Antibody substitutions against a MoaD family protein

The target is a MoaD family protein from Thermotogaceae: MKIRFGNMVDNLVGIKEIEVCGRSLDEIFKNLSSSLKKNVNLLIDEKRESVYLVVENDGKFLKNWVIALHNGVNLLDIDRDALQDGELVIFVPVSGG

The starting antibody Fv, with its heavy chain (HC) and light chain (LC) each numbered sequentially, is: VH: QVQLQESGPGLVKPSETLSLTCTVSGFIPEHDRSHWVRQAPGKGLEWLGVIDDDGNPKYNTPFTSRLTISVDTSKNQFSLKLSSVTAADTAVYYCARDRKSVIIHWGQGTLVTVSS VL: EIVLTQSPDFQSVTPKEKVTITCRASQSVYIMLHWYQQKPDQSPKLLIKHISRLMSGIPSRFSGSGSGTDFTLTINSLEAEDAATYYCQQSMTAPVTFGQGTKLEIK

Modelled complex:
């Protein structure tokens, strides 16, 4: 899975893109966290139709609302249990925080 | 459900300051922001700016010298001040609220005419 | 600033026909492209968010499609009540911008 961080999320994570192995979101973010040597996870709130990027910085966890796309499709709109290989794009729109 | 209502004078003299208030009622979720949008008669929609509940505004570039947006969360209100108005500022002014950067809730709009 | 260019500016359409309105962005807006309907003397109404997500209460004859810079609003079988002006709007990058609008009238 190729992961791209755009529109200020790259500053939060520390990189613009990385390739990581994994067949599930949990496995992908576990391997991403290993590569970055810091905890980076997604929190998906189906009820609120929201995705959050949770990043550890200096022992504190920062929760940031994001848009996440898998192969150009909203991550909320795909079958995440049957995740295919491709590209994840994670970004913050106009409200940029 | 969120409801918005614009209030303020419908007639403003040239060179004076246009001042409007928007009152927001109903449930107001976290991370929602408050926008001003205007529409000159027979014309399209023009975004003026946005403000978050902490009072941090962003303005459309042509208005940065004339426009002030402010918020009073204790009253569930946000406001617009546009200084040095001309006839070109005659428009219907809408207040609006977004949810995660998508404008969803609009006020009914109020016509402000700039005329001697 | 991201410029949104709609086509056509105006269209007169026979009821029950399919209507297509396009919106082109001057740079990628990813999925942050939304469609509004505005009837005369009314506030804009959000029809579709994020390219294709139909808002609650909006008839299923409305649909949205596209990607990145090229987007389409479709009305599969036009009803008389659909006579309005339609705007695309992007919220990827400040300033927020709208297309110039497309006015639909019934023949």
């Amino acid at each position: 899975m190729k992961i791209r961080f755009g529109n200020m999320v790259d500053n939060l994570v520390g990189i613009k893109e990385i390739e990581v192995c994994g067949r599930s979101l949990d496995e992908i973010f576990k391997n991403l966290s290993s590569s970055l040597k810091k905890n980076v996870n997604l929190l998906i709130d189906e009820k609120r139709e929201s995705v959050y990027l949770v990043v550890e910085n200096d022992g504190k966890f920062l929760k940031n609302w994001v848009i996440a796309l898998h192969n150009g499709v909203n991550l909320l709109d795909i079958d995440r249990d049957a995740l295919q290989d491709g590209e994840l794009v994670i970004f913050v729109p106009v409200s940029g925080g | 459900q969120v409801q918005l209502q614009e209030s303020g004078p419908g007639l403003v003299k040239p060179s004076e300051t246009l001042s409007l208030t928007c009152t927001v009622s109903g449930f107001i979720p976290e991370h929602d922001r408050s926008h001003w949008v205007r529409q000159a008669p027979g014309k399209g929609l023009e975004w003026l700016g946005v403000i978050d509940d902490d009072g941090n505004p962003k303005y459309n570039t042509p208005f940065t010298s004339r426009l002030t947006i402010s918020v009073d969360t204790s009253k569930n209100q946000f406001s617009l001040k546009l200084s040095s108005v001309t006839a070109a500022d005659t428009a219907v002014y809408y207040c609006a609220r977004d949810r995660k950067s998508v404008i969803i809730h609009w006020g009914q709009g109020t016509l402000v005419t700039v005329s001697s | 600033e991201i410029v949104l260019t709609q086509s056509p500016d105006f269209q007169s359409v026979t009821p029950k026909e399919k209507v297509t309105i396009t919106c082109r962005a001057s740079q990628s807006v990813y999925i942050m492209l939304h469609w509004y309907q505005q009837k005369p003397d009314q506030s804009p109404k959000l029809l579709i968010k994020h390219i294709s997500r139909l808002m609650s209460g909006i008839p299923s004859r409305f649909s949205g499609s596209g990607s990145g810079t090229d987007f389409t609003l479709t009305i599969n079988s036009l009803e008389a009540e659909d006579a309005a002006t339609y705007y695309c709007q992007q919220s990827m990058t400040a300033p927020v911008t709208f297309g110039q609008g497309t006015k639909l009238e019934i023949k």

Every structure and every effect on binding described here is a computed prediction rather than a measurement.

The first step combines HC S101N with LC S91V, M92L and T93W, and the binder bearing them is predicted to engage the target less tightly than the starting template does. In the template, HC Ser101 rests on target Pro93, LC Met92 lies against target Phe91, and LC Ser91 and Met92 hydrogen-bond to target Val94, backbone to backbone. The variant cannot be placed reliably, and no single substitution can be blamed.

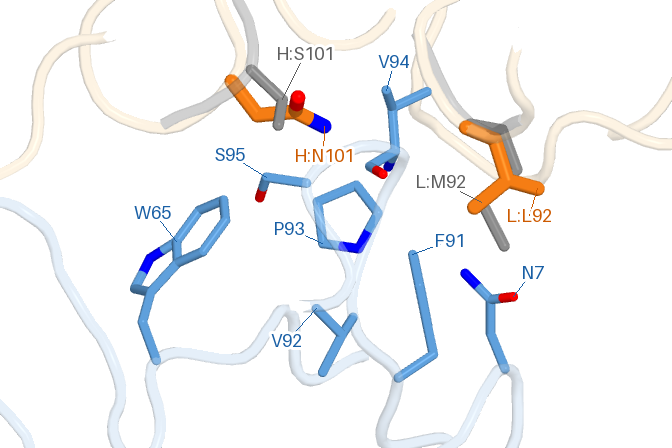
HC S101N and LC M92L laid onto the template's pose, with old side chains in gray, new ones in orange, and target residues including Phe91, Pro93 and Val94 in blue. Here and below, any dashes link polar atoms that lie close in one sampled model; some don't hold up in repeat predictions, and the text doesn't count them.

Carrying LC R53N, the modelled complex appears less stable than the template. LC Arg53 forms salt bridges with target Glu49 and Asp77. The variant's pose is uncertain, but a short, neutral asparagine is probably a poor partner for these acids.

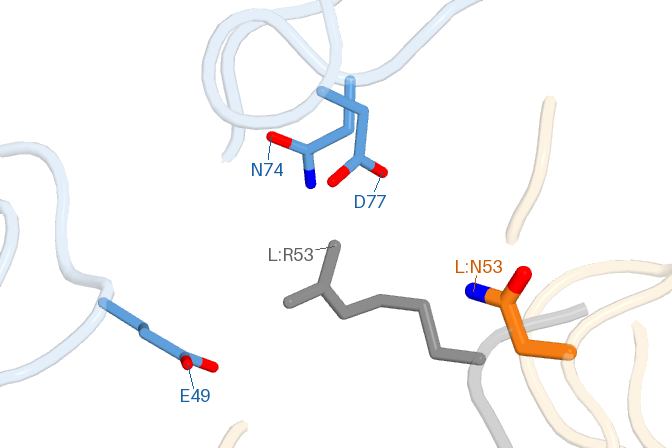
LC R53N beside target Glu49, Asn74 and Asp77.

With LC I31V in place, the binder is expected to underperform the template. LC Ile31 sits against target Ile67 and Leu69. Valine is one carbon smaller and may cover this hydrophobic patch less well, though there is no dependable pose to confirm it.

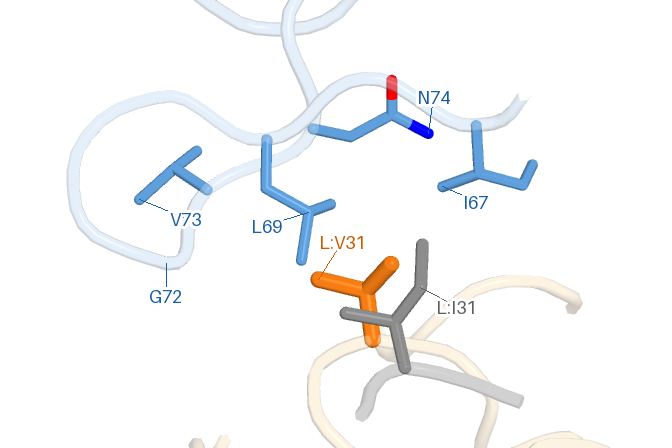
LC I31V near target Ile67, Leu69 and Gly72.

HC K58I greatly improves predicted binding and gives a new template. The lysine's hydrogen bond to the backbone of target Val94 gives way to isoleucine packing against target Ser95, and the binder shifts. HC Glu30 gains a salt bridge with target Arg48, while HC His31 both packs against and hydrogen-bonds to target Tyr52. In exchange, LC Tyr30, Ile31 and Arg53 lose touch with target Phe91, Ile67 and Glu49, respectively. The benefit may owe as much to this repositioning as to the isoleucine's own contact.

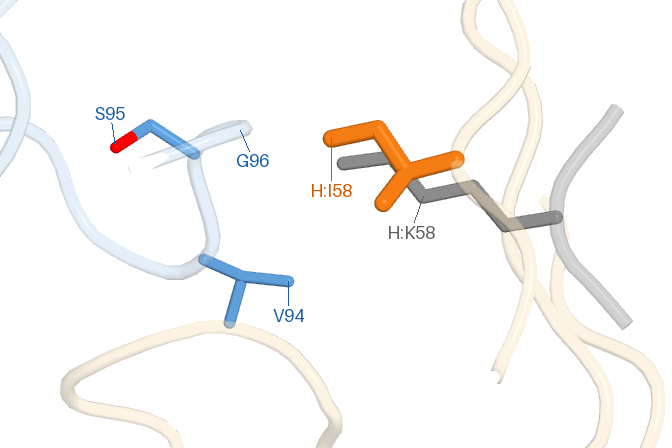
HC K58I with target Val94, Ser95 and Gly96.

The binder bearing LC M92V is predicted to engage the target about as tightly as the template does, and the substitution is not kept. Valine preserves the backbone hydrogen bonds to target Asn7 and Val94 but no longer reaches target Phe91. New contacts may compensate, as LC Tyr30 meets target Phe91 and LC Met32 meets target Ile67.

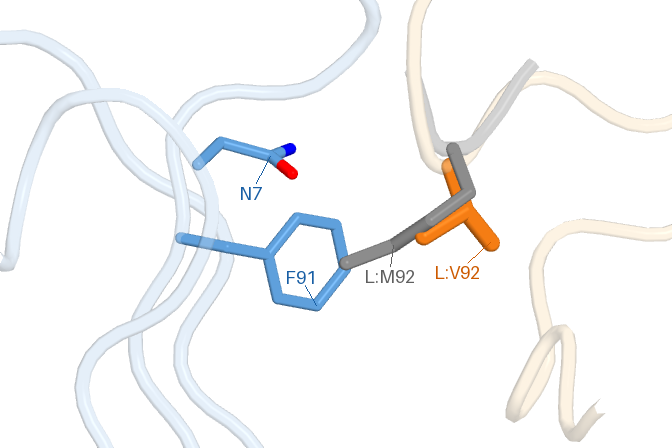
LC M92V with target Asn7 and Phe91.

Carrying HC R33P and K100Q plus LC Y30L and A94G, the computed complex appears less stable than the template. HC Pro33 lacks the arginine's hydrogen bonds to the backbone of target Pro93 and Val94. HC Gln100 bonds to target Ser50 and Trp65, whereas the lysine holds the backbone of target Arg48 and Glu49. LC Leu30 trades target Leu69 and Val89 for Phe91, and LC Gly94 only grazes target Val94. The pose moves, and the new contacts apparently fail to offset the losses, which include those of HC Glu30 with target Arg48 and HC His31 with target Tyr52.

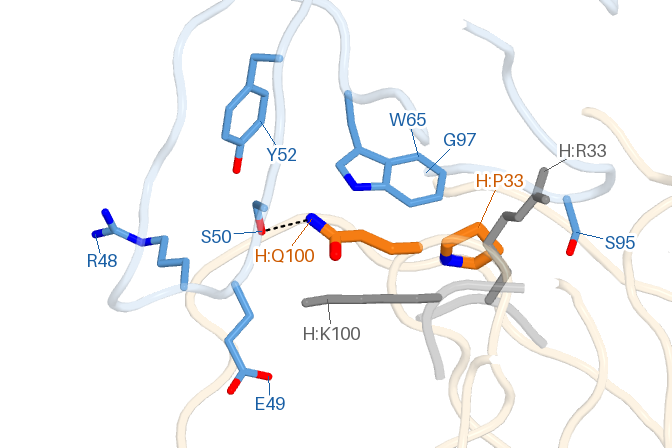
HC K100Q and R33P among target residues including Arg48, Glu49, Ser50, Trp65 and Gly97.

With LC S91P in place, the binder is predicted to underperform the template by a wide margin. The template's serine only brushes target Pro93 and Val94, while proline makes a backbone hydrogen bond with Val94, and contacts are gained elsewhere too. The contacts do not explain the drop, though proline's rigid ring might strain the CDR-L3 loop.

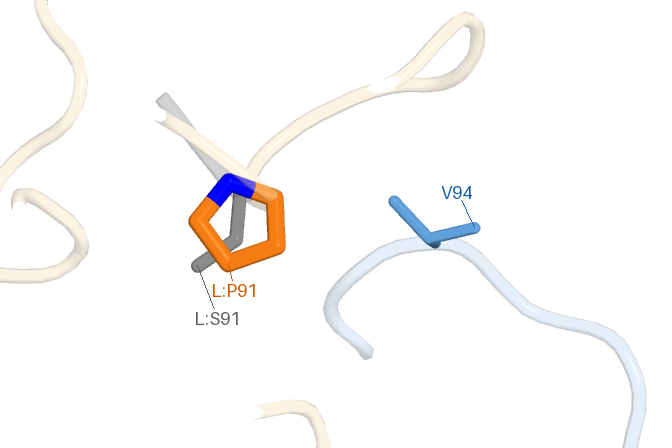
LC S91P next to target Val94.

LC Y30F weakens predicted binding. Either ring lies against target Leu69 and Val89, but in the variant LC Thr93 loses its hydrogen bond to target Asn7. The tyrosine hydroxyl may therefore help indirectly, by positioning the neighbouring loop.

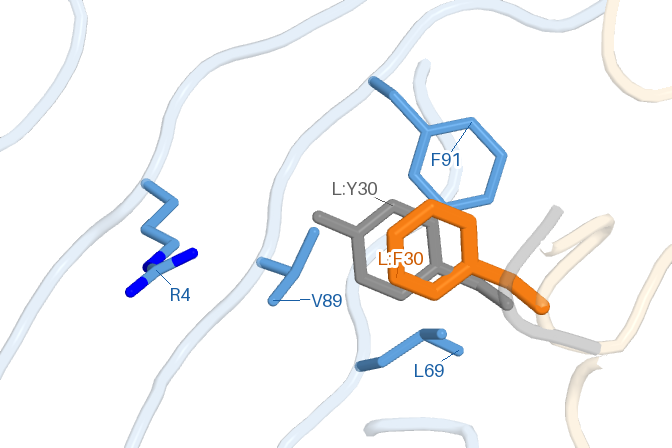
LC Y30F with target Arg4, Leu69, Val89 and Phe91.

The binder bearing HC I58A and K100Q with LC M92N and T93H is expected to engage the target less tightly than the template does. HC Ala58 gives up the packing against target Ser95, and HC Gln100 moves to target Asn74. LC Asn92 bonds to target Asn7, Val94 and Ser95 but leaves Phe91, while LC His93 swaps a bond to target Asn7 for packing against Val94. The shifted binder gains contacts at target Glu49 but loses HC Arg33's bonds to target Pro93 and Val94, a possible source of the decline.

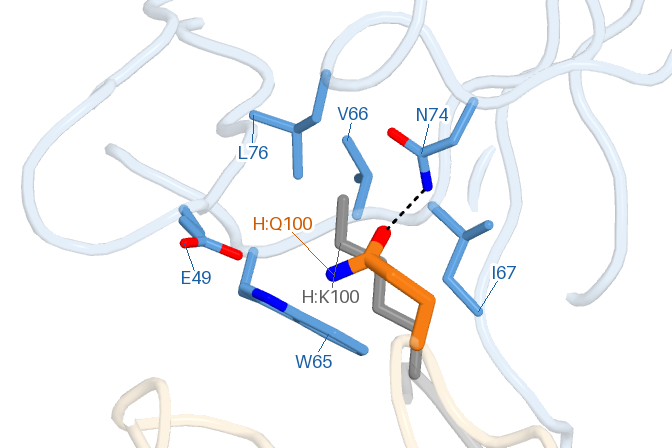
HC K100Q, with the template laid onto the new pose, near target Glu49, Trp65 and Asn74.

Carrying HC R33M and LC Y30S, R53H and M92W, the modelled complex appears far less stable than the template. No reliable pose emerges. Chemically, HC Met33 cannot reproduce the arginine's hydrogen bonds, LC Ser30 offers little surface to target Leu69 and Val89, and LC His53 is a weak partner for target Asp77. LC Trp92 also adds bulk near target Phe91, and this step cannot separate the four effects.

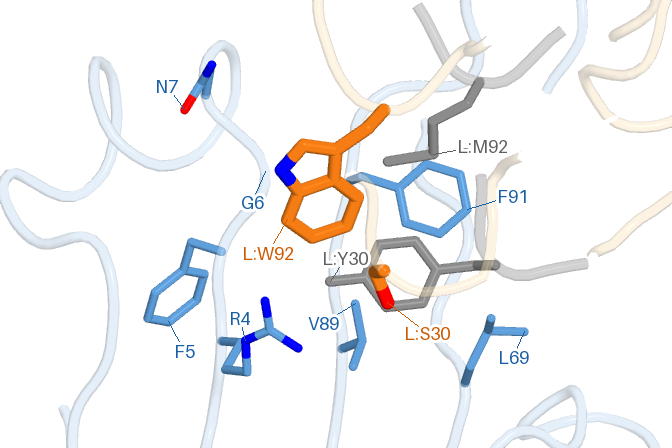
LC M92W and Y30S with target residues including Asn7, Leu69, Val89 and Phe91.

With HC H31M and LC Y30I, S91I and T93V in place, the binder is predicted to fall far short of the template. Its placement is uncertain. The substitutions remove the side chains that hydrogen-bond to target Tyr52 (HC His31) and Asn7 (LC Thr93), along with the LC Tyr30 ring over target Leu69 and Val89. Any of the changes could contribute.

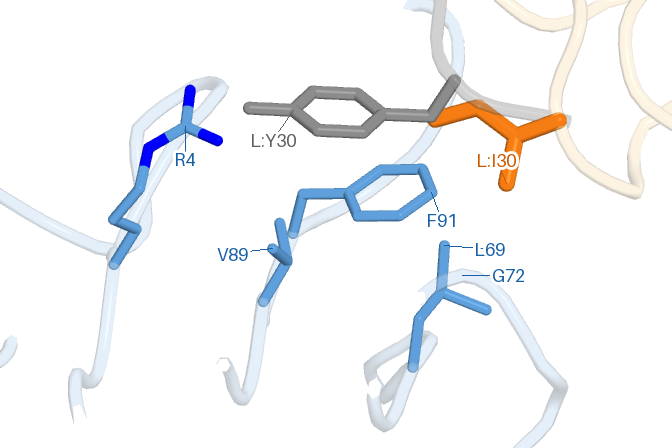
LC Y30I near target Leu69, Val89 and Phe91.

LC M32F sharply weakens predicted binding. LC Met32 fits against target Phe91 and Pro93. The variant yields no trustworthy pose, but a rigid ring plausibly fails to fit where flexible methionine can bend into place.

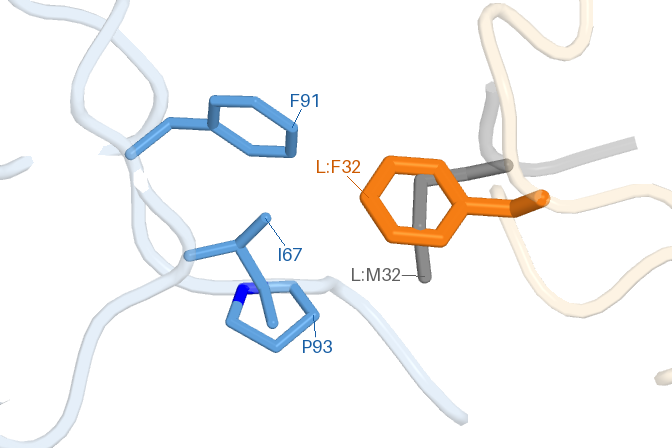
LC M32F with target Ile67, Phe91 and Pro93.

The binder bearing LC M92F is predicted to engage the target more tightly than the template does, and it becomes the new template. Phenylalanine keeps the backbone hydrogen bonds to target Asn7 and Val94 and the contact with target Phe91, and it also packs against Asn7. Since valine roughly matches methionine here, the gain probably comes from a ring broad enough to cover both Asn7 and Phe91.

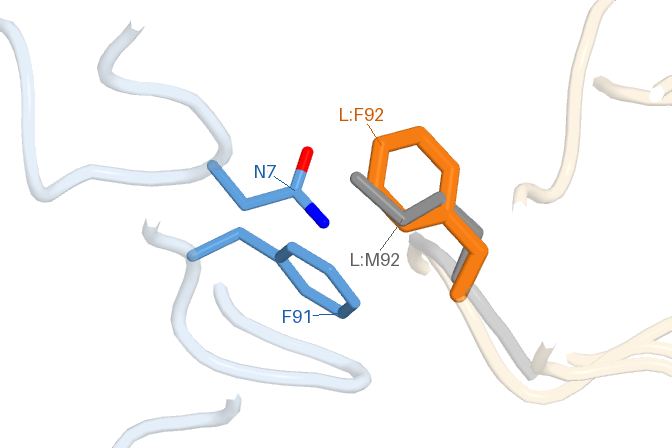
LC M92F with target Asn7 and Phe91.

Carrying HC D32S and S101A plus LC R53K and S91I, the computed complex appears more stable than the template, and all four substitutions are kept. HC residue 32 has no steady target contact before or after. HC Ala101 still rests on target Pro93, and LC Lys53 preserves the salt bridge with target Asp77. LC Ile91 now packs against target Val94, as does HC Ile58, while HC Arg33 stops doing so. More hydrophobic cover for Val94 may help, but no substitution is isolated, and LC S91I also appears in an earlier combination that fares much worse.

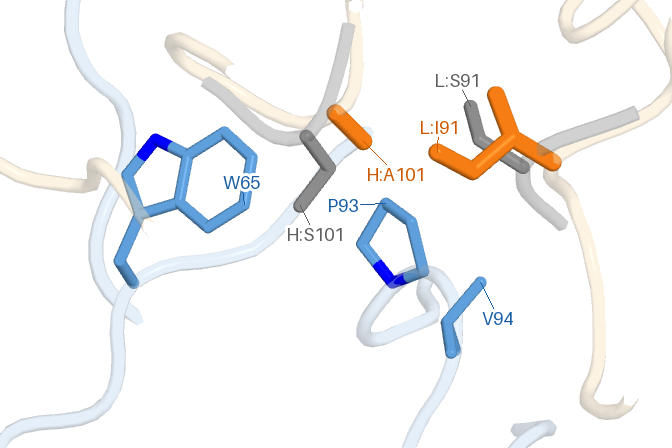
HC S101A and LC S91I with target Trp65, Pro93 and Val94.

With HC A101L in place, the binder is expected to underperform the template badly. Leucine touches target Val94 as well as Pro93, but HC Arg33 loses its hydrogen bond to the Pro93 backbone. The larger side chain probably crowds this part of the interface.

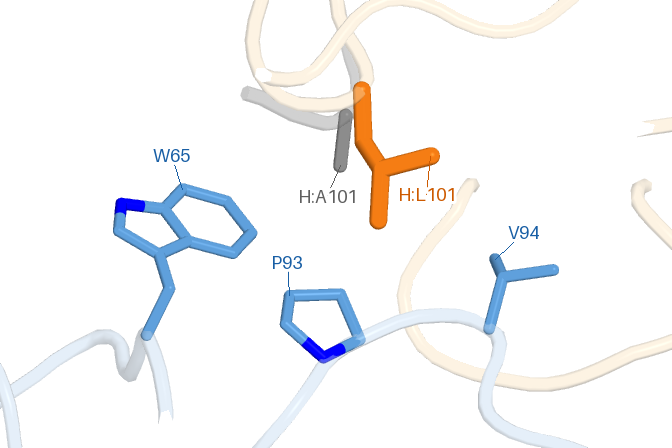
HC A101L with target Trp65, Pro93 and Val94.

The best design overall carries HC D32S, K58I and S101A with LC R53K, S91I and M92F. Its interface is modelled with confidence, and it is predicted to bind far better than the starting antibody.

Its sequence is: VH: QVQLQESGPGLVKPSETLSLTCTVSGFIPEHSRSHWVRQAPGKGLEWLGVIDDDGNPIYNTPFTSRLTISVDTSKNQFSLKLSSVTAADTAVYYCARDRKAVIIHWGQGTLVTVSS VL: EIVLTQSPDFQSVTPKEKVTITCRASQSVYIMLHWYQQKPDQSPKLLIKHISKLMSGIPSRFSGSGSGTDFTLTINSLEAEDAATYYCQQIFTAPVTFGQGTKLEIK

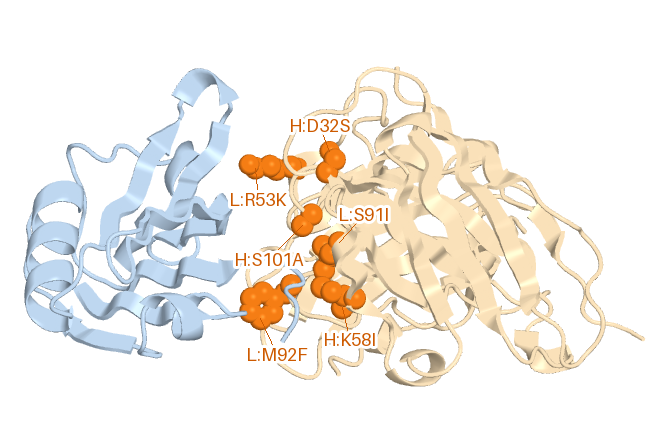
The whole final complex, with the target in pale blue, the binder in pale orange and side chains that differ from the start as orange spheres.

The predictions favor a binder that surrounds the target loop from Pro93 to Gly96 with nonpolar side chains while hydrogen-bonding to its backbone. Isoleucine at HC 58 and phenylalanine at LC 92 have the clearest support, each helping as a single substitution. Small HC Ala101, branched LC Ile91 and the hydrogen-bonding HC Arg33 complete the enclosure, though their separate contributions are less certain.

Around that loop, the predictions favor tyrosine, isoleucine and flexible methionine at LC 30 to 32, facing target Leu69, Val89 and Phe91, and a positive charge at LC 53 for target Asp77. In the best model, HC Glu30 pairs with target Arg48, HC His31 bonds to target Tyr52, and HC Lys100 lies against target Trp65 while bonding to target residues 48 to 50.

The predictions disfavor leucine at HC 101, phenylalanine at LC 32 and proline at LC 91 most strongly among single substitutions. They also argue against removing the LC Tyr30 hydroxyl, shortening LC Ile31 or neutralizing LC 53. An added contact is no guarantee of better predicted binding, since the side chain must also suit the space and the loop it occupies.